# Designing an antibody Fv against an Algoriphagus DUF4174 domain

An acidic protein surface poses a particular problem for a binder. Carboxylates are well hydrated, and covering them is costly unless the partner replaces the lost water with hydrogen bonds or opposite charges. The site considered here, on a DUF4174 domain-containing protein from Algoriphagus, is rich in glutamate. All structures and outcomes below are computed, so every verdict on binding is a prediction with no experiment behind it.

Target sequence: MIRLGIIGLVLVTWILQAEQGMELKDFRWENRVLILRDVQLGEINEDDFKERKLVYVQFLSDTLSATNFEGEIEPESFKEFLDIRPTENWFLIGLDGGLKSKGSKLPKISDIFRIIDAMPMRQSEMRKGKKDGKF

Starting Fv: VH: EVQLVESGGGLVQPGGSLRLSCAASGYDFSDSTHHWVRQAPGKGLEWVARVDAKRGKTSYNQKFKGRFTLSVDNSKNTAYLQMNSLRAEDTAVYYCARHQLRWWGQGTLVTVSS VL: DIQMTQSPSSLSASVGDRVTITCRSSQSDKYKKYSRSSHWYQQKPGKAPKLLIYTTNILKSGVPSRFSGSGSGTDFTLTISSLQPEDFATYFCSQKFRFSWTFGQGTKVEIK

Predicted complex (target, then binder):
Amino acid sequence: MIRLGIIGLVLVTWILQAEQGMELKDFRWENRVLILRDVQLGEINEDDFKERKLVYVQFLSDTLSATNFEGEIEPESFKEFLDIRPTENWFLIGLDGGLKSKGSKLPKISDIFRIIDAMPMRQSEMRKGKKDGKF
Amino acid sequence: EVQLVESGGGLVQPGGSLRLSCAASGYDFSDSTHHWVRQAPGKGLEWVARVDAKRGKTSYNQKFKGRFTLSVDNSKNTAYLQMNSLRAEDTAVYYCARHQLRWWGQGTLVTVSS
Amino acid sequence: DIQMTQSPSSLSASVGDRVTITCRSSQSDKYKKYSRSSHWYQQKPGKAPKLLIYTTNILKSGVPSRFSGSGSGTDFTLTISSLQPEDFATYFCSQKFRFSWTFGQGTKVEIK
């Protein structure tokens, strides 16, 4: 390896490690993900999304336009997901990274919540919240 | 309610150092991204840096490369801005903010004067 | 290297006027895969910036409906449909490139 390049290698390493955004796969076991193509959610109830560990990632005209994720999104993995699925405009990804529901016309957000609230992991989360005084 | 409270500003001589703190409450600090933004007297807003509190990943405005370091302490719900080699042009109000600059503190004044 | 240009830099207007402020960013082609959206802030002397609109067109709760935002790509607009006395302030746009942020230089709105 390059001996004189230790300082130079450190500088390159710092640049390469500076920042990387979340890819779709990085949300597995972190968040449920709602992917949107050419539809807009508008203002959301942040607590309802947080309670369900729900992140949305919205694309308009092939461009990332909105998300409630407080970090940074790496859009290419989401665009790759969308490119091979051209007929739907919304996709619900579960905590395990699996596609749980999809469609062309985005239903009311309450319908998305109902799908999530029926999941076994979500029902366990709600029972734990009741015991802790949250529900 | 979300609150961000900056502290640690004050008068410092050129070449000196100062550490700013941003104490946060009312949200999950470790699941958020935190920023510093500054405003020189009579001037516009200038983004300084951000940190992903969960992952410790940082990004800086290249203007401040090597002089300013942003860090977090998740156990204290606090972000820090370490400023070294301060110059007169670093005189500004320093704001902390979070979540894509959607929530802001009230700022802390840093004056660099000889 | 993203630069934001607000237009106009200042304006004088009367109560009831419609006010339009534009914000343009440079270098859209280089960064087109990283979406642009704009946030709009109001700032009064001695105060922190106050968020009005986020994600281009979403009105923050508690902000009057006379404020609206629009735009896409590199071009964004803030509109005040009927200017009120409390709206005299400086307005800033912001835009994100990947992990960094840039602000416009500001637009001062003064009473005529």
């Amino acid at each position: 390896m390059i001996r004189l390049g230790i300082i130079g290698l450190v500088l390159v390493t710092w640049i390469l490690q500076a920042e990387q955004g979340m890819e779709l796969k990085d949300f597995r076991w972190e968040n449920r993900v709602l992917i949107l193509r050419d539809v807009q959610l508008g203002e959301i109830n942040e607590d309802d999304f947080k309670e369900r560990k729900l992140v949305y990632v919205q694309f308009l005209s092939d461009t990332l336009s909105a998300t409630n994720f407080e970090g940074e999104i790496e859009p290419e993995s989401f665009k790759e997901f969308l490119d091979i699925r051209p007929t739907e405009n919304w996709f619900l990804i579960g905590l395990d990274g699996g596609l749980k529901s999809k469609g062309s016309k985005l239903p009311k957000i309450s319908d998305i919540f109902r799908i999530i609230d029926a999941m076994p992991m979500r029902q366990s989360e709600m029972r734990k919240g009741k015991k802790d005084g949250k529900f | 309610e979300v609150q961000l409270v900056e502290s640690g500003g004050g008068l410092v001589q050129p070449g000196g150092s100062l550490r700013l703190s941003c104490a946060a409450s009312g949200y999950d600090f470790s699941d958020s991204t935190h920023h510093w933004v500054r405003q020189a007297p009579g001037k516009g807003l200038e983004w300084v840096a951000r940190v992903d509190a969960k992952r410790g990943k940082t990004s800086y405005n290249q203007k401040f490369k090597g002089r300013f370091t942003l860090s977090v302490d998740n156990s204290k719900n606090t972000a820090y801005l370490q400023m070294n080699s301060l110059r007169a042009e670093d005189t500004a109000v320093y704001y902390c903010a979070r979540h894509q600059l959607r929530w802001w503190g009230q700022g802390t004044l840093v004056t660099v004067s000889s | 290297d993203i630069q934001m240009t607000q237009s106009p830099s200042s304006l004088s207007a009367s109560v009831g006027d419609r006010v339009t402020i534009t914000c343009r960013s440079s270098q859209s082609d280089k960064y087109k895969k990283y979406s642009r959206s704009s946030h709009w802030y109001q700032q009064k002397p001695g105060k922190a910036p106050k968020l009005l609109i986020y994600t281009t067109n979403i009105l923050k709760s508690g902000v009057p409906s006379r404020f609206s935002g629009s735009g896409s790509g590199t071009d964004f607009t803030l509109t005040i449909s009927s200017l009120q006395p409390e709206d005299f302030a400086t307005y800033f746009c912001s835009q994100k490139f990947r992990f960094s942020w840039t602000f416009g230089q500001g637009t001062k709105v003064e009473i005529k």

HC and LC denote the antibody's heavy and light chains, each numbered sequentially without an antibody numbering scheme. The starting Fv meets a target loop carrying Glu70, Glu72 and Glu74, a strand around Leu64, helical Glu46, and a second loop from Glu19 to Met22. Each round is compared with the parent sequence, the best design up to that point.

Round 1. HC p.His99Tyr alters a CDR-H3 residue that lies against target Asn68 and Glu70. The variant is a keeper, predicted to bind far better, and becomes the parent sequence. Tyrosine retains both contacts and also reaches target Glu46, packing against it and forming a hydrogen bond. HC Arg55 gains a salt bridge to target Glu30. The longer side chain probably succeeds by delivering a donor to a carboxylate that histidine does not reach.

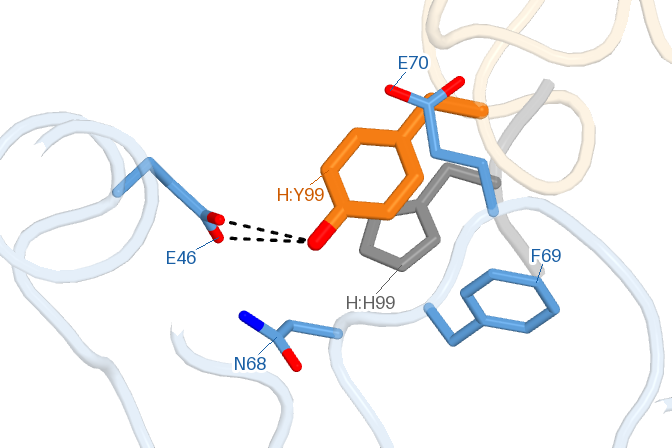
HC p.His99Tyr near target Glu46, Asn68 and Glu70, with the old side chain gray, the new one orange and target residues blue. Each close-up shows one of several predicted models, with close polar atoms joined by dashes; only those that persist from model to model count as bonds in the text.

Round 2. HC p.Lys54Ala/LC p.Tyr34Trp replaces a CDR-H2 lysine paired with target Glu30 and a CDR-L1 tyrosine that hydrogen-bonds to target Glu74 and rests on Pro75. When the pair is modeled, the complex is greatly destabilized. No reliable binding geometry emerges. Losing the charge, losing the hydroxyl or accommodating the larger ring could each be responsible.

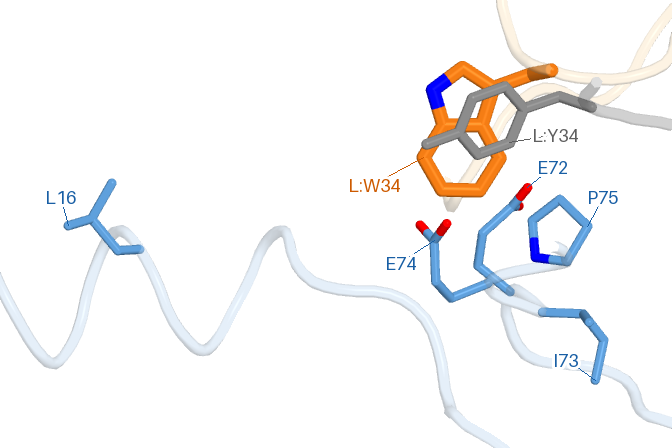
LC p.Tyr34Trp beside target Glu72, Ile73, Glu74 and Pro75.

Round 3. HC p.Ser59Asp changes a CDR-H2 serine that only grazes target Glu19. The expected effect on affinity is strongly detrimental, and the Fv can no longer be placed with confidence. Repulsion between the new carboxylate and Glu19 is a plausible cause, suggesting that even a peripheral position senses the target's charge.

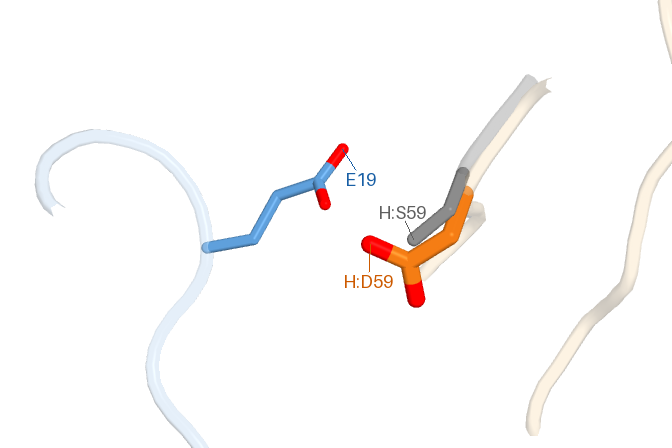
HC p.Ser59Asp near target Glu19, with the variant superimposed on the parent's pose.

Round 4. LC p.Phe99Thr replaces a CDR-L3 ring lying against target Glu19, Gln20, Gly21 and Glu72. This variant is dropped, with far weaker predicted binding. Threonine touches target Glu19, Gly71 and Glu72, but the Fv shifts, trading contacts with Gln20 and Met22 for others, including a salt bridge from HC Arg50 to target Glu19. A small polar side chain probably cannot replace the broad nonpolar face between the target loops.

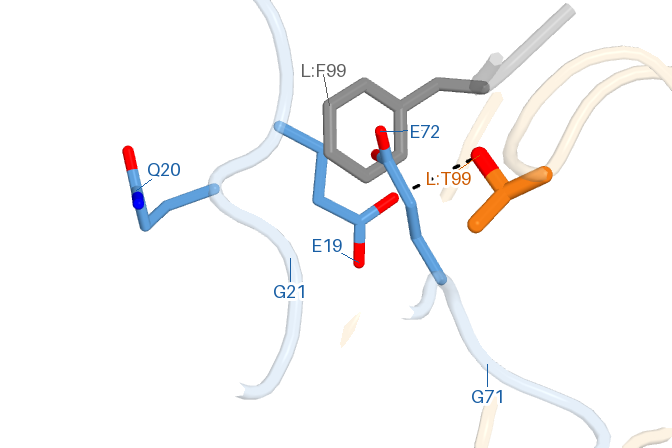
LC p.Phe99Thr among target Glu19, Gln20, Gly21, Gly71 and Glu72.

Round 5. HC p.Ser32His/LC p.Lys30Ser changes a CDR-H1 serine hydrogen-bonded to target Glu70 and a CDR-L1 lysine with no persistent target contact. The modeled complex is destabilized. Histidine keeps the bond to Glu70, and LC Ser30 stays clear of the target. Despite new contacts with target Glu19 and Lys50, HC Lys54 and Arg55 lose their salt bridges to target Glu30. Either the added bulk or the reduced positive charge may be at fault.

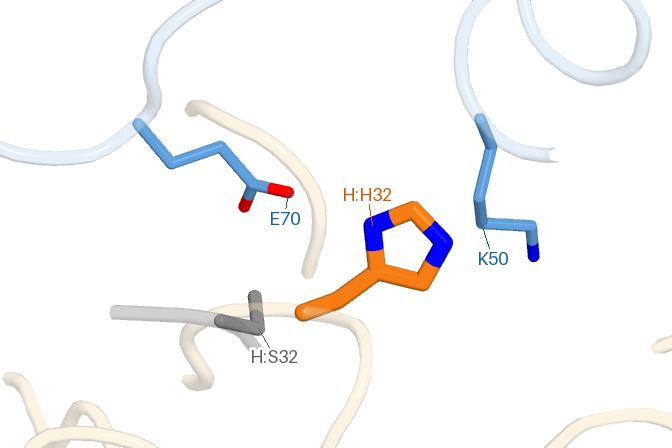
HC p.Ser32His with target Lys50 and Glu70.

Round 6. LC p.Lys96Asp reverses the charge of a CDR-L3 residue that forms a salt bridge with target Glu72. The predicted effect on affinity is severely detrimental, leaving no dependable pose. The likely explanation is that an attractive ion pair gives way to like charges beside an already acidic loop.

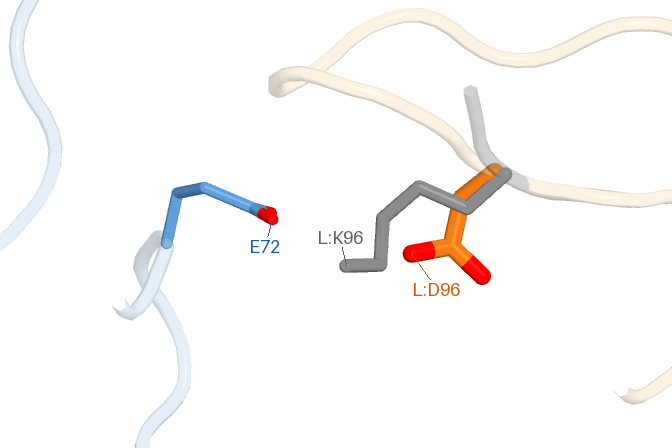
LC p.Lys96Asp near target Glu72, with the variant overlaid on the parent's pose.

Round 7. LC p.Phe99Tyr adds a hydroxyl to the ring that contacts target Glu19 through Gly21 and Glu72. The variant is predicted to bind far worse and is dropped. Without a trustworthy pose, the contacts cannot explain why. One possibility is that the hydroxyl finds neither room nor a partner between the loops.

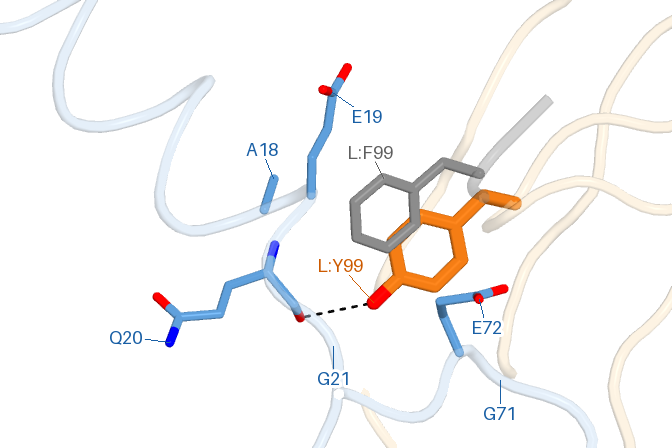
LC p.Phe99Tyr with target Glu19, Gln20, Gly21 and Glu72.

Round 8. HC p.Thr58Ile/LC p.Arg36Gly changes a CDR-H2 threonine that brushes target Glu19 and a CDR-L1 arginine that brushes target Leu64. When these changes are modeled, the complex is stabilized, and both enter the parent sequence. HC Ile58 has no lasting target contact. LC Gly36 forms a main-chain hydrogen bond with the backbone of target Leu64, while LC Ser37 bonds to the backbone of target Ser65. Glycine may let the loop settle against the strand, although its contribution is not isolated.

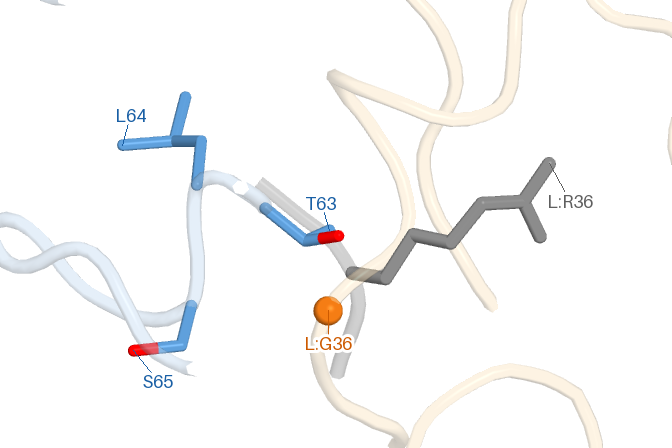
LC p.Arg36Gly beside target Thr63, Leu64 and Ser65, with the previous binder superimposed on the new pose.

Round 9. HC p.Tyr99Ile/LC p.Tyr34Phe replaces the HC tyrosine that bonds to target Glu46 and packs against Asn68 and Glu70, along with the LC tyrosine that bonds to target Glu74 and touches Pro75. The expected effect on affinity is highly detrimental, and no convincing complex forms. Neither new side chain can donate a hydrogen bond to glutamate, which may explain the loss, but their shares are unknown.

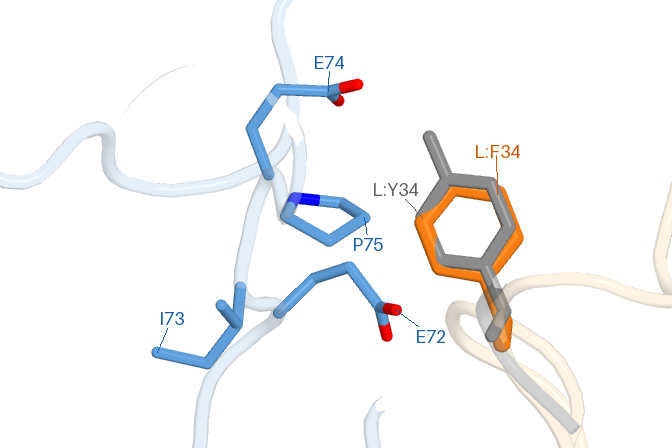
LC p.Tyr34Phe next to target Glu72, Ile73, Glu74 and Pro75.

Round 10. HC p.Gly56Ser/LC p.Gly36Leu adds side chains to a CDR-H2 glycine with no regular target contact and to the glycine bonded to target Leu64. The variant is dropped, as its predicted binding is worse. HC Ser56 remains unengaged. LC Leu36 packs against target Leu64, but both it and LC Lys33 lose their backbone bonds to that residue. Arginine also lacked this bond at LC position 36, so a bulky side chain may hinder close approach, though the HC change could contribute.

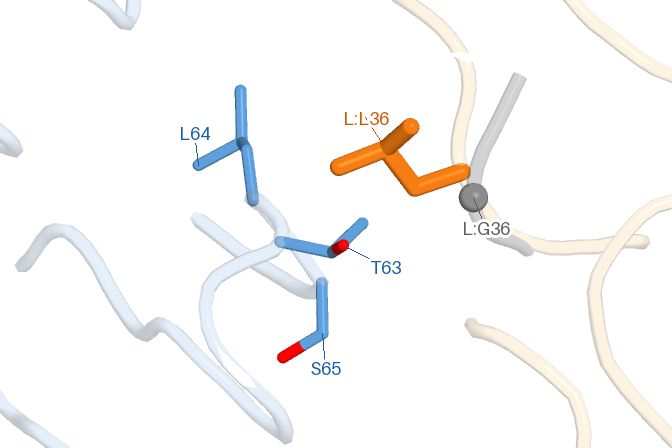
LC p.Gly36Leu beside target Thr63, Leu64 and Ser65, with the parent overlaid on the variant's pose.

Round 11. HC p.Arg98Ala truncates the CDR-H3 arginine that forms a salt bridge with target Glu70. In the model, the complex is greatly destabilized and its geometry becomes uncertain. Because this change stands alone, the arginine clearly matters to the prediction, probably by compensating a glutamate that several HC residues cover.

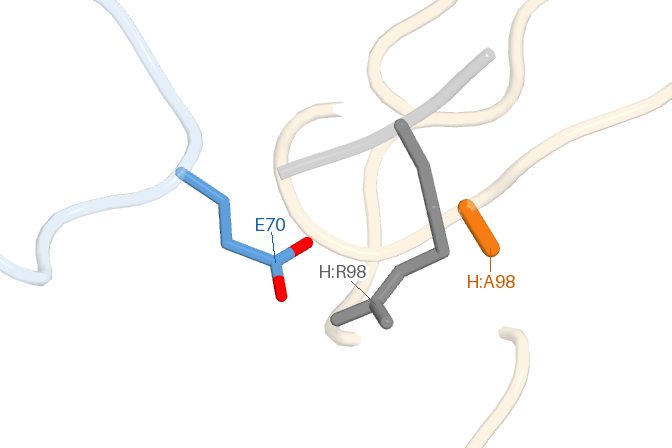
HC p.Arg98Ala with target Glu70.

Round 12. HC p.Lys57Trp replaces a CDR-H2 lysine that lies against target Gln20 and bonds to its backbone. The predicted effect on affinity is beneficial, and the change joins the parent sequence. Tryptophan hydrogen-bonds to Gln20 and extends across Gly21 and Met22. HC Thr33, Ile58 and Tyr99 gain bonds to the target backbone at Glu70, Ala18 and Asn68, respectively, although LC Lys33 loses its bond to target Leu64. The indole probably suits this uncharged stretch by combining a broad surface with a donor.

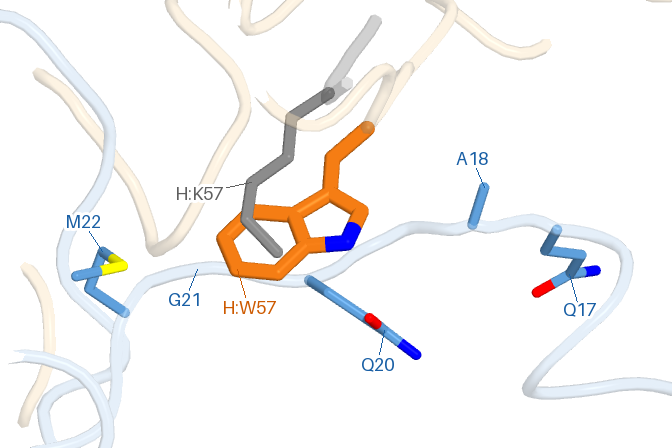
HC p.Lys57Trp against target Gln20, Gly21 and Met22.

Round 13. HC p.Ser32Ala/p.Asp52Thr changes the serine bonded to target Glu70 and a CDR-H2 aspartate that skims target Gly71 and Glu72. Predicted to bind worse, the variant is dropped. Alanine only grazes Glu70, and threonine only grazes Glu72. HC Tyr99 loses its bond to the backbone of target Asn68, while HC Lys54 regains its salt bridge to target Glu30. The missing serine hydroxyl may outweigh any benefit of removing a negative charge, but the changes are not tested separately.

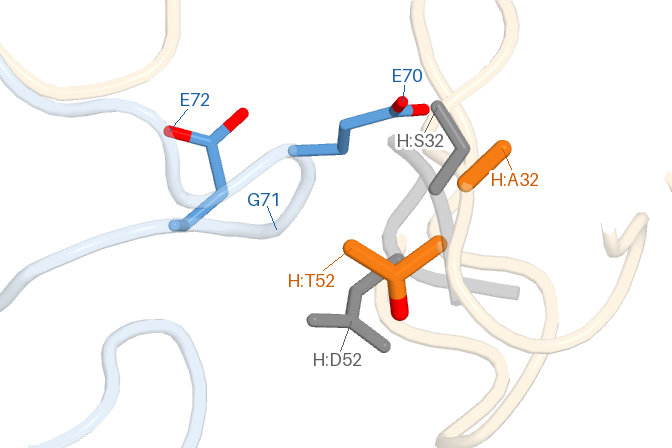
HC p.Ser32Ala/p.Asp52Thr near target Glu70, Gly71 and Glu72.

Round 14. HC p.Ile58Ser/LC p.Phe99Trp changes the isoleucine whose backbone bonds to target Ala18 and the phenylalanine lying on target Glu19 through Gly21 and Glu72. The modeled complex is stabilized, and both changes are carried forward. HC Ser58 makes only slight contact with target Gln20, whereas LC Trp99 spans target Gln20, Gly21 and Glu72 through Glu74. HC Arg50 gains a bond to target Gln20 and HC Trp57 to the backbone of Glu19, but LC Arg98 loses its salt bridge to target Glu74. Given the threonine and tyrosine results, LC position 99 may prefer a large ring without a hydroxyl, though serine could share the credit.

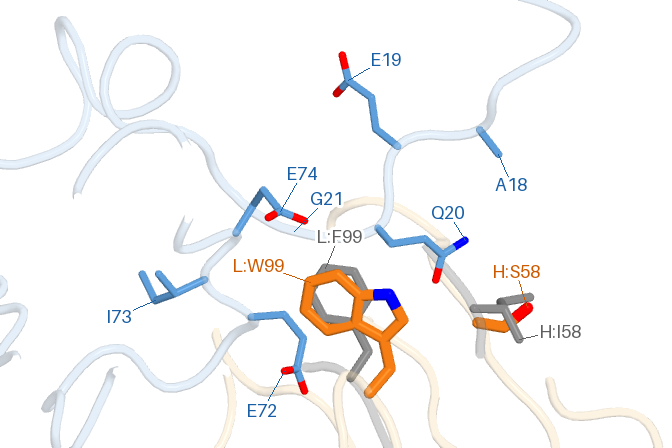
HC p.Ile58Ser/LC p.Phe99Trp with target Gln20, Gly21, Glu72, Ile73 and Glu74.

Round 15. HC p.Trp57Lys/p.Ser58Ile restores earlier residues in place of the tryptophan covering target Glu19 through Met22 and the serine grazing Gln20. The expected effect on affinity is strongly detrimental. Lysine contacts only Gln20, isoleucine brushes Glu19, and HC Arg50 loses its bonds to target Gln20. Together with round 12, this points to the lost indole as a likely cause, without excluding a role for HC position 58.

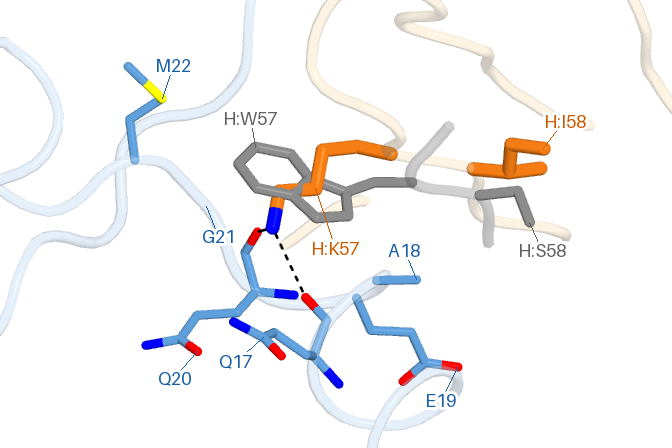
HC p.Trp57Lys/p.Ser58Ile along target Glu19, Gln20, Gly21 and Met22.

The best design is that of round 14, carrying HC p.Lys57Trp/p.Thr58Ser/p.His99Tyr and LC p.Arg36Gly/p.Phe99Trp relative to the start. Its interface is modeled with confidence, and it is predicted to bind far better than the starting Fv.

Final Fv: VH: EVQLVESGGGLVQPGGSLRLSCAASGYDFSDSTHHWVRQAPGKGLEWVARVDAKRGWSSYNQKFKGRFTLSVDNSKNTAYLQMNSLRAEDTAVYYCARYQLRWWGQGTLVTVSS VL: DIQMTQSPSSLSASVGDRVTITCRSSQSDKYKKYSGSSHWYQQKPGKAPKLLIYTTNILKSGVPSRFSGSGSGTDFTLTISSLQPEDFATYFCSQKFRWSWTFGQGTKVEIK

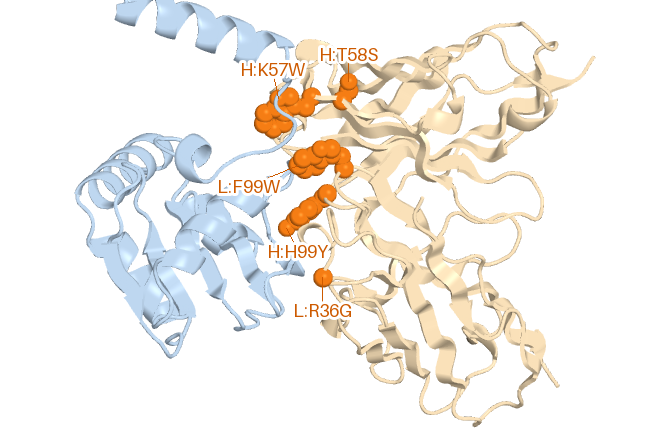
The final complex, with the target pale blue, the Fv pale orange and side chains that differ from the start as orange spheres.

The predictions favor a binder that gives the central glutamates specific partners: HC Arg98 for target Glu70, LC Lys96 for Glu72, and HC Tyr99 alongside Arg102 for Glu46. The hydroxyls of HC Ser32 and LC Tyr34, which serve target Glu70 and Glu74, appear worth keeping, although they were changed only in combination. Over the target loop from Gln20 to Met22, the models prefer broad aromatic surfaces, with tryptophan at HC position 57 and, less certainly, LC position 99. Beside target Leu64 they lean toward glycine at LC position 36 and backbone hydrogen bonding. They disfavor new acidic residues near target Glu19 or Glu72, removal of the charges paired with Glu70 and Glu72, and threonine or tyrosine at LC position 99.